An antibody Fv against a DUF1236 protein, swap by swap

The starting design is an antibody Fv that sits against the strands and loops of a DUF1236 domain-containing protein from Hyphomicrobiales, mainly through its heavy chain. All structures and outcomes here are computed predictions, not measurements.

Target sequence: MKEVHVAPVKEVDFTVSVGMTIPKKVRLERLPPRVVKIVPQYKGYRFFILADGRIVIVDPDALTIVYIIEA

Starting design, numbered sequentially along each chain: VH: QVQLVQSGAEVKKPGSSVKVSCKASGYTFRTHLMSWVRQAPGQGLEWMGRILPILESTNYAQKFQGRVTITADKSTSTAYMELSSLRSEDTAVYYCARERTTAYLRGIMDYWGQGTTVTVSS VL: QSVLTQPPSASGTPGQRVTISCSGSSSNIGDDSVNWYQQLPGTAPKLLIYDNNKRPRGVPDRFSGSKSGTSASLAISGLQSEDEADYYCAAFDDSDETSVFGGGIKLTVL

The predicted pose of the binder on its target:
């Protein structure tokens, strides 16, 4: 468990963790082909980025978080 | 504290290429979008493209697709813009600009480099 | 030809209120936020307004923005001589995931 000294910025009104659903208003972008070649299980998946630098990979059909790249 | 420092002015011949650098400091480079914007003499701002360095994800304006390549070196916190097949119309000041990272918003260019003048003349 | 349409110039006298317009489409201003940039002569652009009406730290409250449908406005109240600059609207375009600028408007303070 990572200890966080700084109070979280309330950028989003949902829980950011694997398995959680995101609202439709989140701006999703396509994964670049280079990333898809490395991790083919994410073909067709999208991502969004948080102000704290985390990159969140999303199943665009289910609108569920499948992976988080920590900043 | 955020700084974007660009490479110096360039004079190029038509048909050649130019590669402009933008060294970032004061923030986490690899997780912030970097846009490139140009401005021809007496003209308005023209968005060229952007990169997200950690994923090397790029988007280019249609006008520059096929001629522009935007790259990033995470180890030096430096973004690059290369424009090929230069013409006199490419004479401009080229800016890098950091985008604010948010889940809901895009295109907010909150810090700008000083600009790099590229002159294309025969 | 810019994707977003702005008049080429505007003018005012010190103390007046000036409104600068920007017109776009459903895929940019209609679906997305408008940002505004100020460019003083000989300098790089500076973010002035983001997310339609929000001011970054250090931008005076006499600068305000608004959006309605596919159009946006920047208002400058209490006009000052240092407000003489070029002003650009900008937006993200959802249809192709690019950013677009207006053609810019030269504001002259008489």
């Amino acid at each position: 468990m990572k200890e966080v000294h700084v109070a979280p910025v309330k950028e989003v009104d949902f829980t950011v963790s694997v398995g959680m659903t995101i609202p439709k208003k989140v701006r999703l972008e396509r994964l670049p082909p280079r990333v898809v070649k490395i991790v083919p299980q994410y073909k067709g998946y999208r991502f969004f980025i948080l102000a704290d630098g985390r990159i969140v990979i999303v199943d665009p059909d289910a609108l569920t978080i499948v992976y988080i790249i920590e900043a | 504290q955020v700084q974007l420092v660009q490479s110096g002015a360039e004079v190029k011949k038509p048909g050649s290429s130019v590669k402009v650098s933008c060294k970032a400091s004061g923030y986490t480079f690899r997780t912030h979008l970097m846009s490139w914007v140009r401005q021809a003499p007496g003209q308005g701002l023209e968005w060229m493209g952007r990169i997200l360095p950690i994923l090397e994800s790029t988007n280019y304006a249609q006008k520059f697709q096929g001629r522009v390549t935007i790259t990033a070196d995470k180890s030096t916190s430096t973004a690059y813009m290369e424009l090929s097949s230069l013409r006199s119309e490419d004479t401009a000041v080229y800016y890098c600009a950091r985008e604010r990272t948010t889940a809901y918003l895009r295109g907010i260019m909150d810090y700008w480099g000083q600009g790099t003048t590229v002159t294309v003349s025969s | 030809q810019s994707v977003l349409t702005q008049p080429p110039s505007a003018s005012g006298t010190p103390g007046q209120r000036v409104t600068i317009s920007c017109s776009g489409s459903s895929s940019n201003i209609g679906d997305d936020s408008v940002n505004w940039y100020q460019q003083l002569p000989g300098t790089a652009p500076k973010l002035l307004i983001y997310d339609n009406n929000k001011r970054p730290r250090g931008v005076p409250d006499r600068f305000s923005g608004s959006k309605s449908g596919t159009s946006a406005s920047l208002a400058i109240s209490g006009l000052q001589s240092e407000d003489e600059a070029d002003y650009y609207c900008a937006a993200f375009d959802d249809s192709d995931e690019t950013s677009v600028f207006g053609g810019g408007i030269k504001l002259t303070v008489l």

In CDR-H3, heavy Ala103 makes backbone hydrogen bonds with the target, while heavy Tyr104 rests against target Val12, Lys25 and Val26. In CDR-H2, heavy Leu52, Ile54 and Leu55 cover a hydrophobic patch formed by target Pro32, Phe47, Ile49 and Ile55. Light Asp32 and Asp94 form salt bridges with target Arg27. Each trial is made from, and compared with, the best design so far, called the parent.

Trial 1 makes the swap heavy Thr101Pro in CDR-H3, and it ranks lower. The threonine lies against target Ile49. The variant cannot be placed reliably on the target, so its contacts are unknown, but proline may restrict the backbone in a way that suits this position poorly.

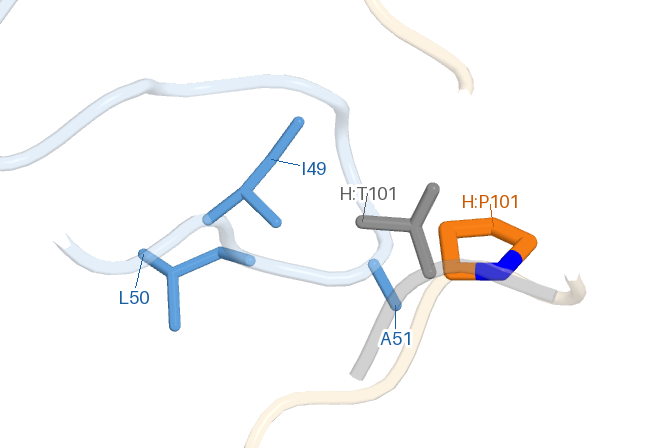
Heavy Thr101Pro laid onto the parent's pose, with the old side chain gray, the new one orange, and target Ile49, Leu50 and Ala51 blue. Here and below, any dashes link polar atoms that lie close in one sampled model; some don't hold up in repeat predictions, and the text doesn't count them.

Trial 2, heavy Ala103Glu, ranks far lower. The alanine touches target Phe48 while its backbone hydrogen-bonds to target Glu11, Arg27 and Ile49. No dependable arrangement emerges for the variant. A long, charged side chain is probably hard to fit so close to hydrophobic residues and another glutamate.

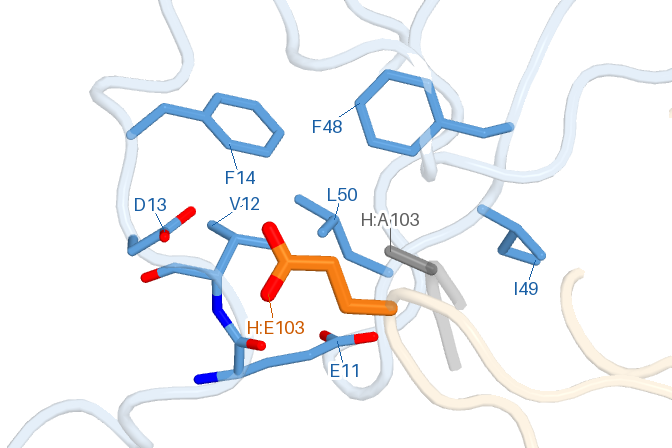
Heavy Ala103Glu laid onto the parent's pose, near target Glu11, Val12, Phe14 and Phe48.

Trial 3 combines heavy Thr101Phe with heavy Arg106Pro and ranks far lower. In the parent, heavy Thr101 touches target Ile49, and heavy Arg106 bonds to the backbone of target Arg27 and pairs with target Glu29. Proline could make neither polar link, and phenylalanine adds bulk, but the variant's placement is uncertain and neither swap can be blamed alone.

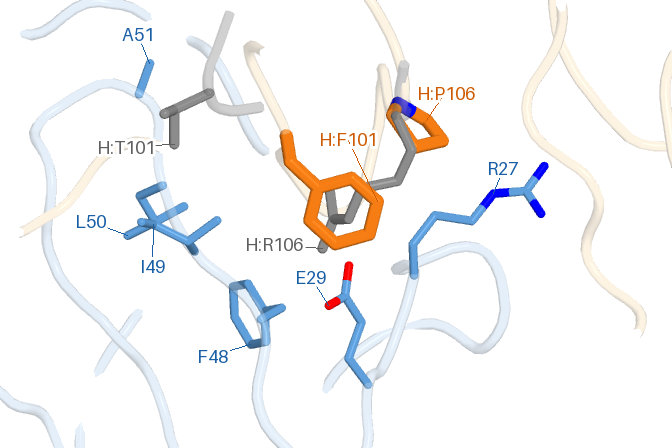
Heavy Thr101Phe and Arg106Pro laid onto the parent's pose, near target Arg27, Glu29 and Ile49.

With heavy Ala103Ile and light Asp32Tyr, trial 4 ranks far lower. Branched isoleucine may crowd the alanine's spot beside target Phe48, while tyrosine lacks the charge for the salt bridge to target Arg27. Either could matter, and the modelled complex is too uncertain to decide.

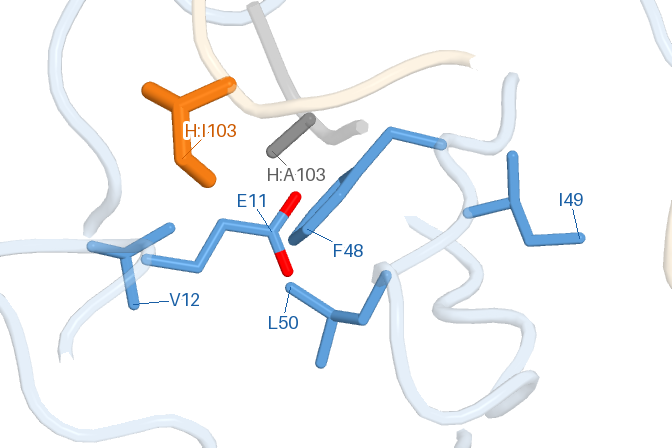
Heavy Ala103Ile laid onto the parent's pose, beside target Val12, Phe48 and Leu50.

Trial 5 pairs heavy Ala103Phe with heavy Tyr104Phe, and the result ranks far lower. One swap puts a large ring where the loop approaches the target closely. The other removes only a hydroxyl from the ring lying on target Val12, Lys25 and Val26. Crowding is plausible, though the swaps are not separated and no trustworthy structure is available.

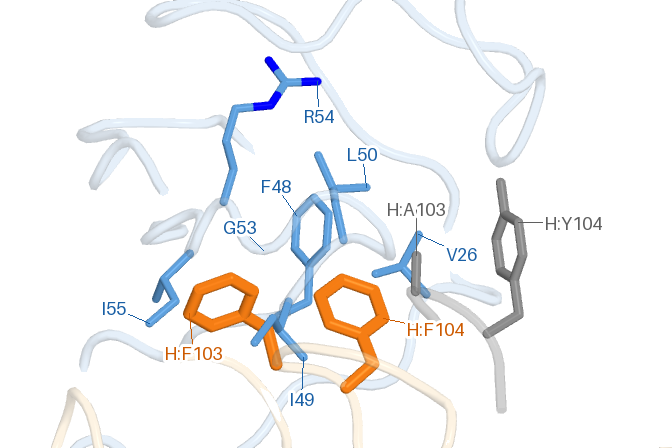
Heavy Ala103Phe and Tyr104Phe laid onto the parent's pose, with target Val26, Phe48 and Ile49.

In trial 6, heavy Ser57Gly in CDR-H2 ranks higher. Serine rests on target Pro32, which glycine only grazes. Elsewhere, light Glu97 gains contact with target Glu29 and Arg30, including a hydrogen bond to the latter's backbone, while heavy Tyr104 loses its backbone bond to target Arg27. Glycine's small size and flexibility may let the Fv settle differently. The swap is carried forward.

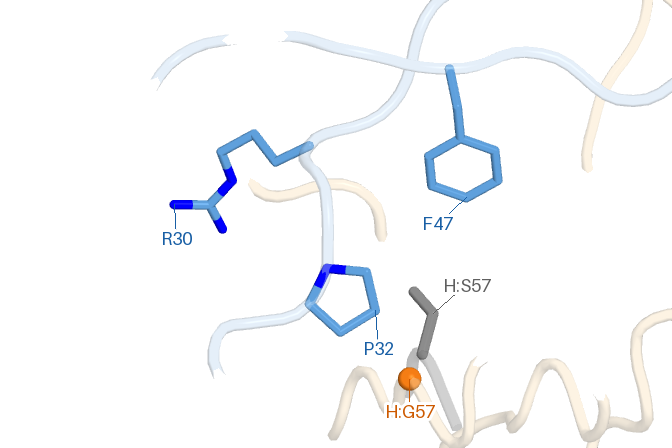
Heavy Ser57Gly with target Arg30, Pro32 and Phe47.

Trial 7 introduces heavy Leu33Tyr in CDR-H1 and heavy Arg100Tyr in CDR-H3, and ranks higher. Neither old residue holds a consistent contact. Heavy Tyr33 now hydrogen-bonds to target Glu29 and lies against it and target Ile49, a mixed surface suited to a ring with a hydroxyl. Heavy Tyr100 meets target Val6. Light Lys46 and Arg57 also gain bonds to the backbones of target Met1 and His5, respectively. This trial cannot divide the credit, and both tyrosines join the parent.

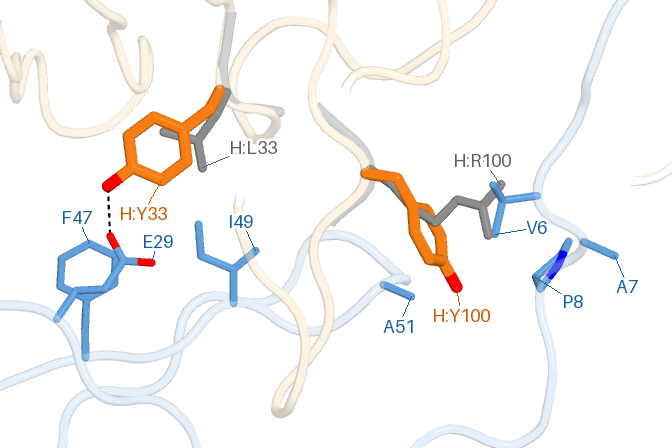
Heavy Leu33Tyr and Arg100Tyr, with the old binder laid onto the new pose, near target Val6, Glu29 and Ile49.

Heavy Leu52Phe, in trial 8, ranks lower. Phenylalanine keeps leucine's contacts with target Phe47 and Ile49 and adds target Ile55. However, heavy Tyr33 leaves target Ile49, heavy Arg50 loses a salt bridge to target Glu29, and light Lys46 releases target Met1. The larger ring seems to gain its contact at the expense of others.

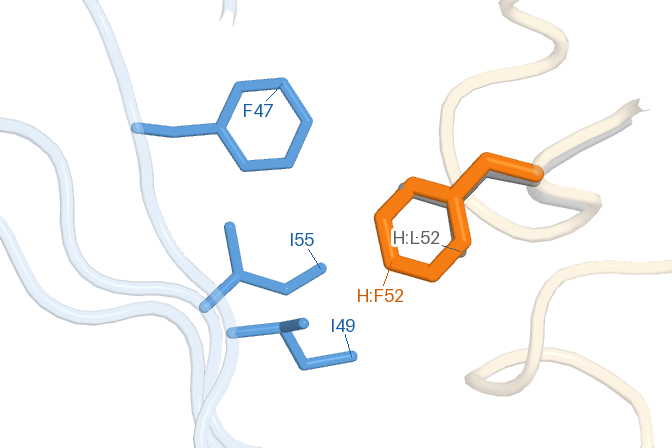
Heavy Leu52Phe beside target Phe47, Ile49 and Ile55.

Trial 9 tries heavy Arg106Gln, which ranks lower. In this parent the arginine lies along target Arg27 and Glu29, whereas glutamine touches only Glu29. Light Lys46 loses its bond to target Met1, and added packing elsewhere apparently does not compensate. Arginine's reach, and perhaps its charge near the glutamate, may be what matters.

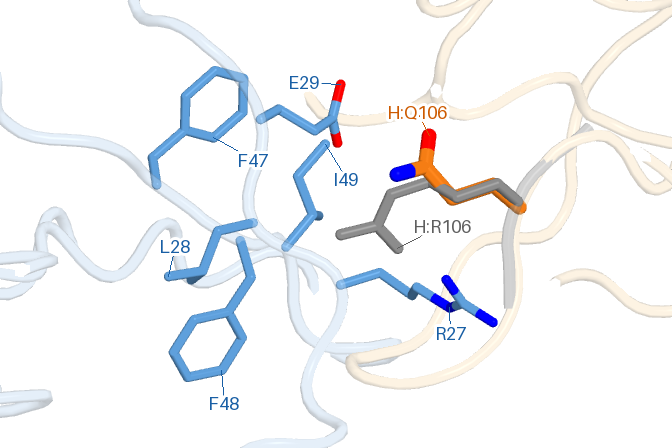
Heavy Arg106Gln near target Arg27, Leu28 and Glu29.

Heavy Glu56Asp leaves the ranking about level in trial 10. Both acids touch target Arg34, on a helix, and form a salt bridge with it, suggesting that this pairing tolerates a shorter side chain. The parent keeps its glutamate.

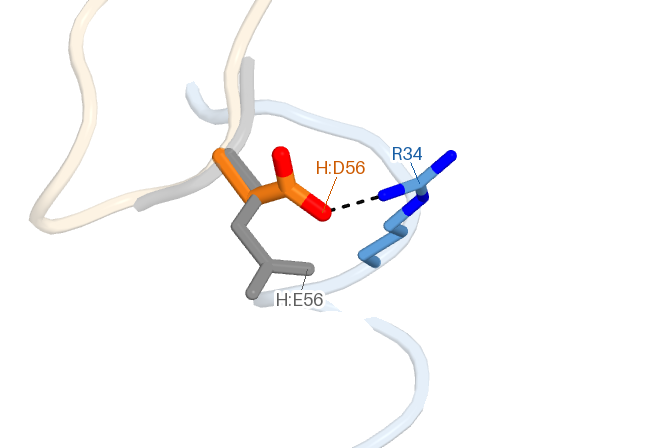
Heavy Glu56Asp beside target Arg34.

Trial 11 tries heavy Ala103Pro, which ranks higher. Proline keeps the contact with target Phe48 and the backbone bond to target Arg27, but gives up alanine's bonds to target Glu11 and Ile49. Heavy Tyr100 now touches target Val9 and hydrogen-bonds to the backbones of target Ala7 and Val9, while some other contacts lapse, including heavy Tyr33 with target Ile49. Proline has no backbone NH to donate, yet its compact ring may hold the loop in a useful shape. It is carried forward.

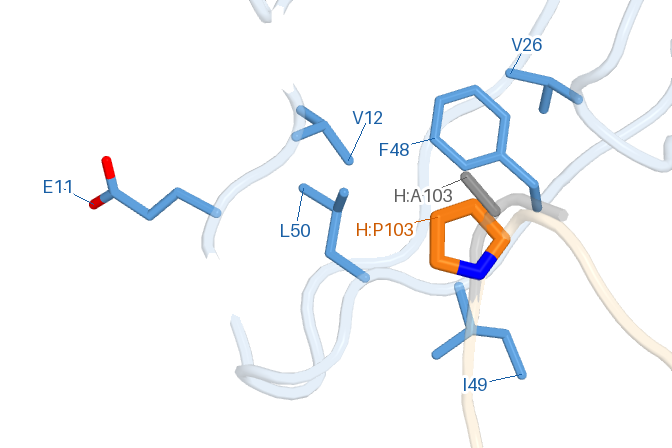
Heavy Ala103Pro among target Glu11, Val12, Val26, Phe48 and Ile49.

In trial 12, heavy Tyr33Ile ranks far lower. Tyrosine touches and hydrogen-bonds to target Glu29, while isoleucine finds no lasting partner. The shorter, nonpolar side chain presumably lacks both the reach and the chemistry for this site.

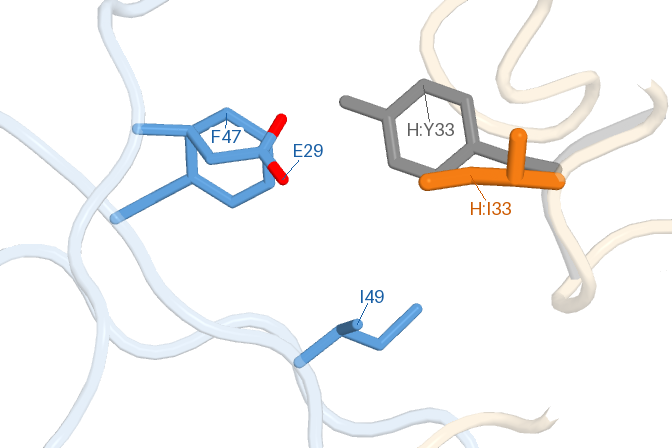
Heavy Tyr33Ile with target Glu29, Phe47 and Ile49.

Trial 13, heavy Thr101Met, ranks about the same as the parent. Threonine sits against target Ile49, and methionine merely brushes it and target Val9. Heavy Thr31 takes over a contact with target Ile49 from heavy Leu52, light Pro56 meets target Val6, and heavy Tyr100 loses its bond to target Val9. These shifts appear to cancel, and threonine stays.

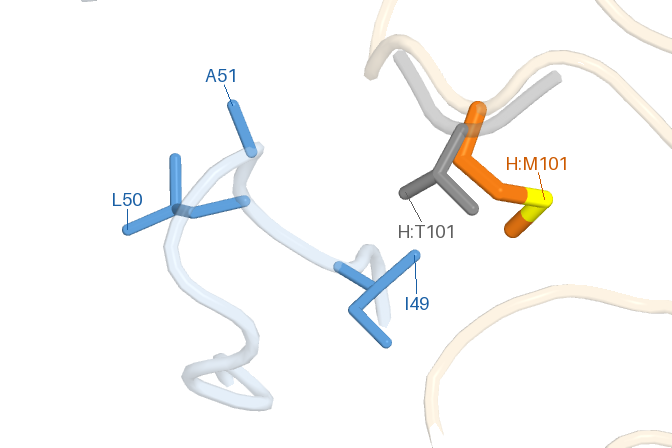
Heavy Thr101Met near target Ile49, Leu50 and Ala51.

With heavy Arg106Leu, trial 14 ranks far lower. Leucine still touches target Arg27 and Glu29, and it removes a positive charge from beside Arg27, but it cannot make arginine's hydrogen bond to the backbone of target Leu28. Links from heavy Arg50 to target Glu29, heavy Ile54 to target Ile55, and heavy Tyr100 to target Ala7 also disappear. Despite new contacts with target Val12 and Asp13, packing alone seems insufficient here.

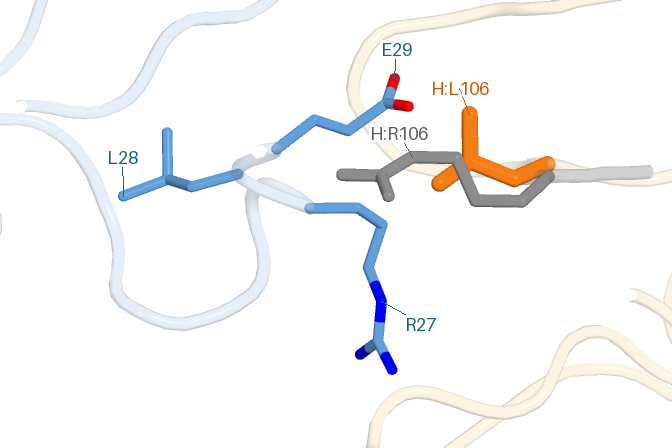
Heavy Arg106Leu beside target Arg27, Leu28 and Glu29.

Trial 15 joins heavy Tyr33Asp to light Asp96Arg in CDR-L3 and ranks far lower. The heavy swap replaces a hydrogen bond to target Glu29 with a nearby negative charge, and heavy Tyr100 loses its hold on target Ala7 and Val9. The light position goes from a faint touch on target Arg30 to nothing consistent. Repulsion between the acids is a likely contributor, although the light swap cannot be excluded.

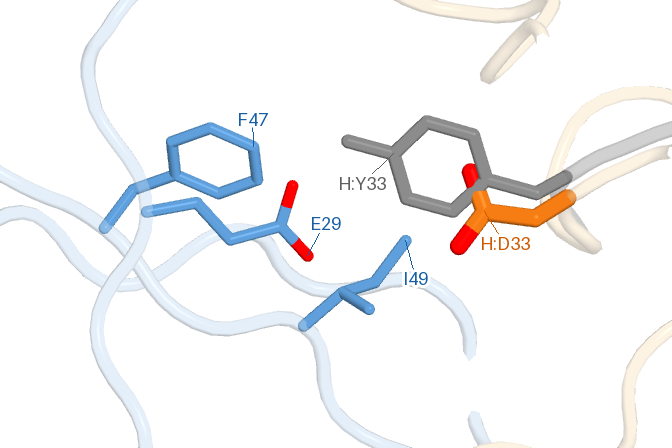
Heavy Tyr33Asp near target Glu29, Phe47 and Ile49.

Trial 16 makes heavy Tyr33Leu, restoring the starting residue, and ranks far lower. Leucine reaches target Ile49 but leaves target Glu29, and the bonds from heavy Tyr100 to target Ala7 and heavy Arg106 to target Leu28 are lost. Because heavy Tyr100 remains, this shows that heavy Tyr33 matters to the prediction on its own account, probably through its bond to the glutamate.

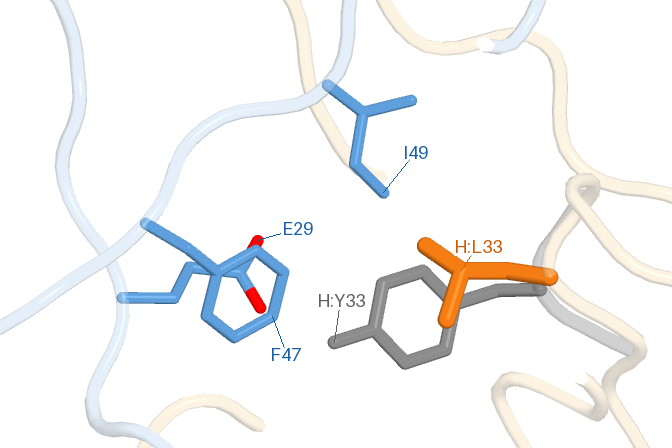
Heavy Tyr33Leu beside target Glu29, Phe47 and Ile49.

The best design overall comes from trial 11. It carries heavy Leu33Tyr, Ser57Gly, Arg100Tyr and Ala103Pro, ranks far higher than the start, and has a confidently predicted interface.

Final design: VH: QVQLVQSGAEVKKPGSSVKVSCKASGYTFRTHYMSWVRQAPGQGLEWMGRILPILEGTNYAQKFQGRVTITADKSTSTAYMELSSLRSEDTAVYYCAREYTTPYLRGIMDYWGQGTTVTVSS VL: QSVLTQPPSASGTPGQRVTISCSGSSSNIGDDSVNWYQQLPGTAPKLLIYDNNKRPRGVPDRFSGSKSGTSASLAISGLQSEDEADYYCAAFDDSDETSVFGGGIKLTVL

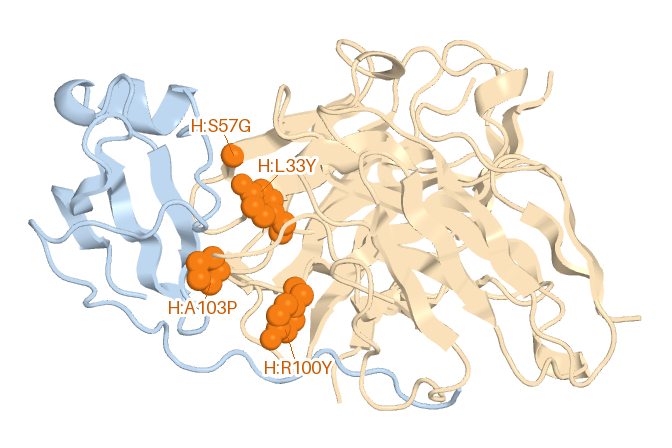
The whole final complex, with the target pale blue, the binder pale orange, and side chains that differ from the start as orange spheres.

Against this target, the predictions favor long polar side chains around target Glu29: tyrosine at heavy 33 and arginine at heavy 106, alongside the salt bridge from heavy Arg50. They favor compact proline at heavy 103 against target Phe48, glycine at heavy 57, and leucine over phenylalanine at heavy 52 on the hydrophobic patch. Heavy 56 accepts either acid opposite target Arg34, and heavy 101 accepts threonine or methionine.

The modelled interface also rests on heavy Tyr100 along target Val6 to Val9, heavy Tyr104 against target Val12 and Val26, hydrophobic heavy Ile54 and Leu55, and light-chain aspartates at target Arg27, though none of these is tested alone. The choices the predictions disfavor are aliphatic residues, and probably acids, at heavy 33; shorter, uncharged residues at heavy 106; proline at heavy 101; and glutamate, and probably bulky side chains generally, at heavy 103.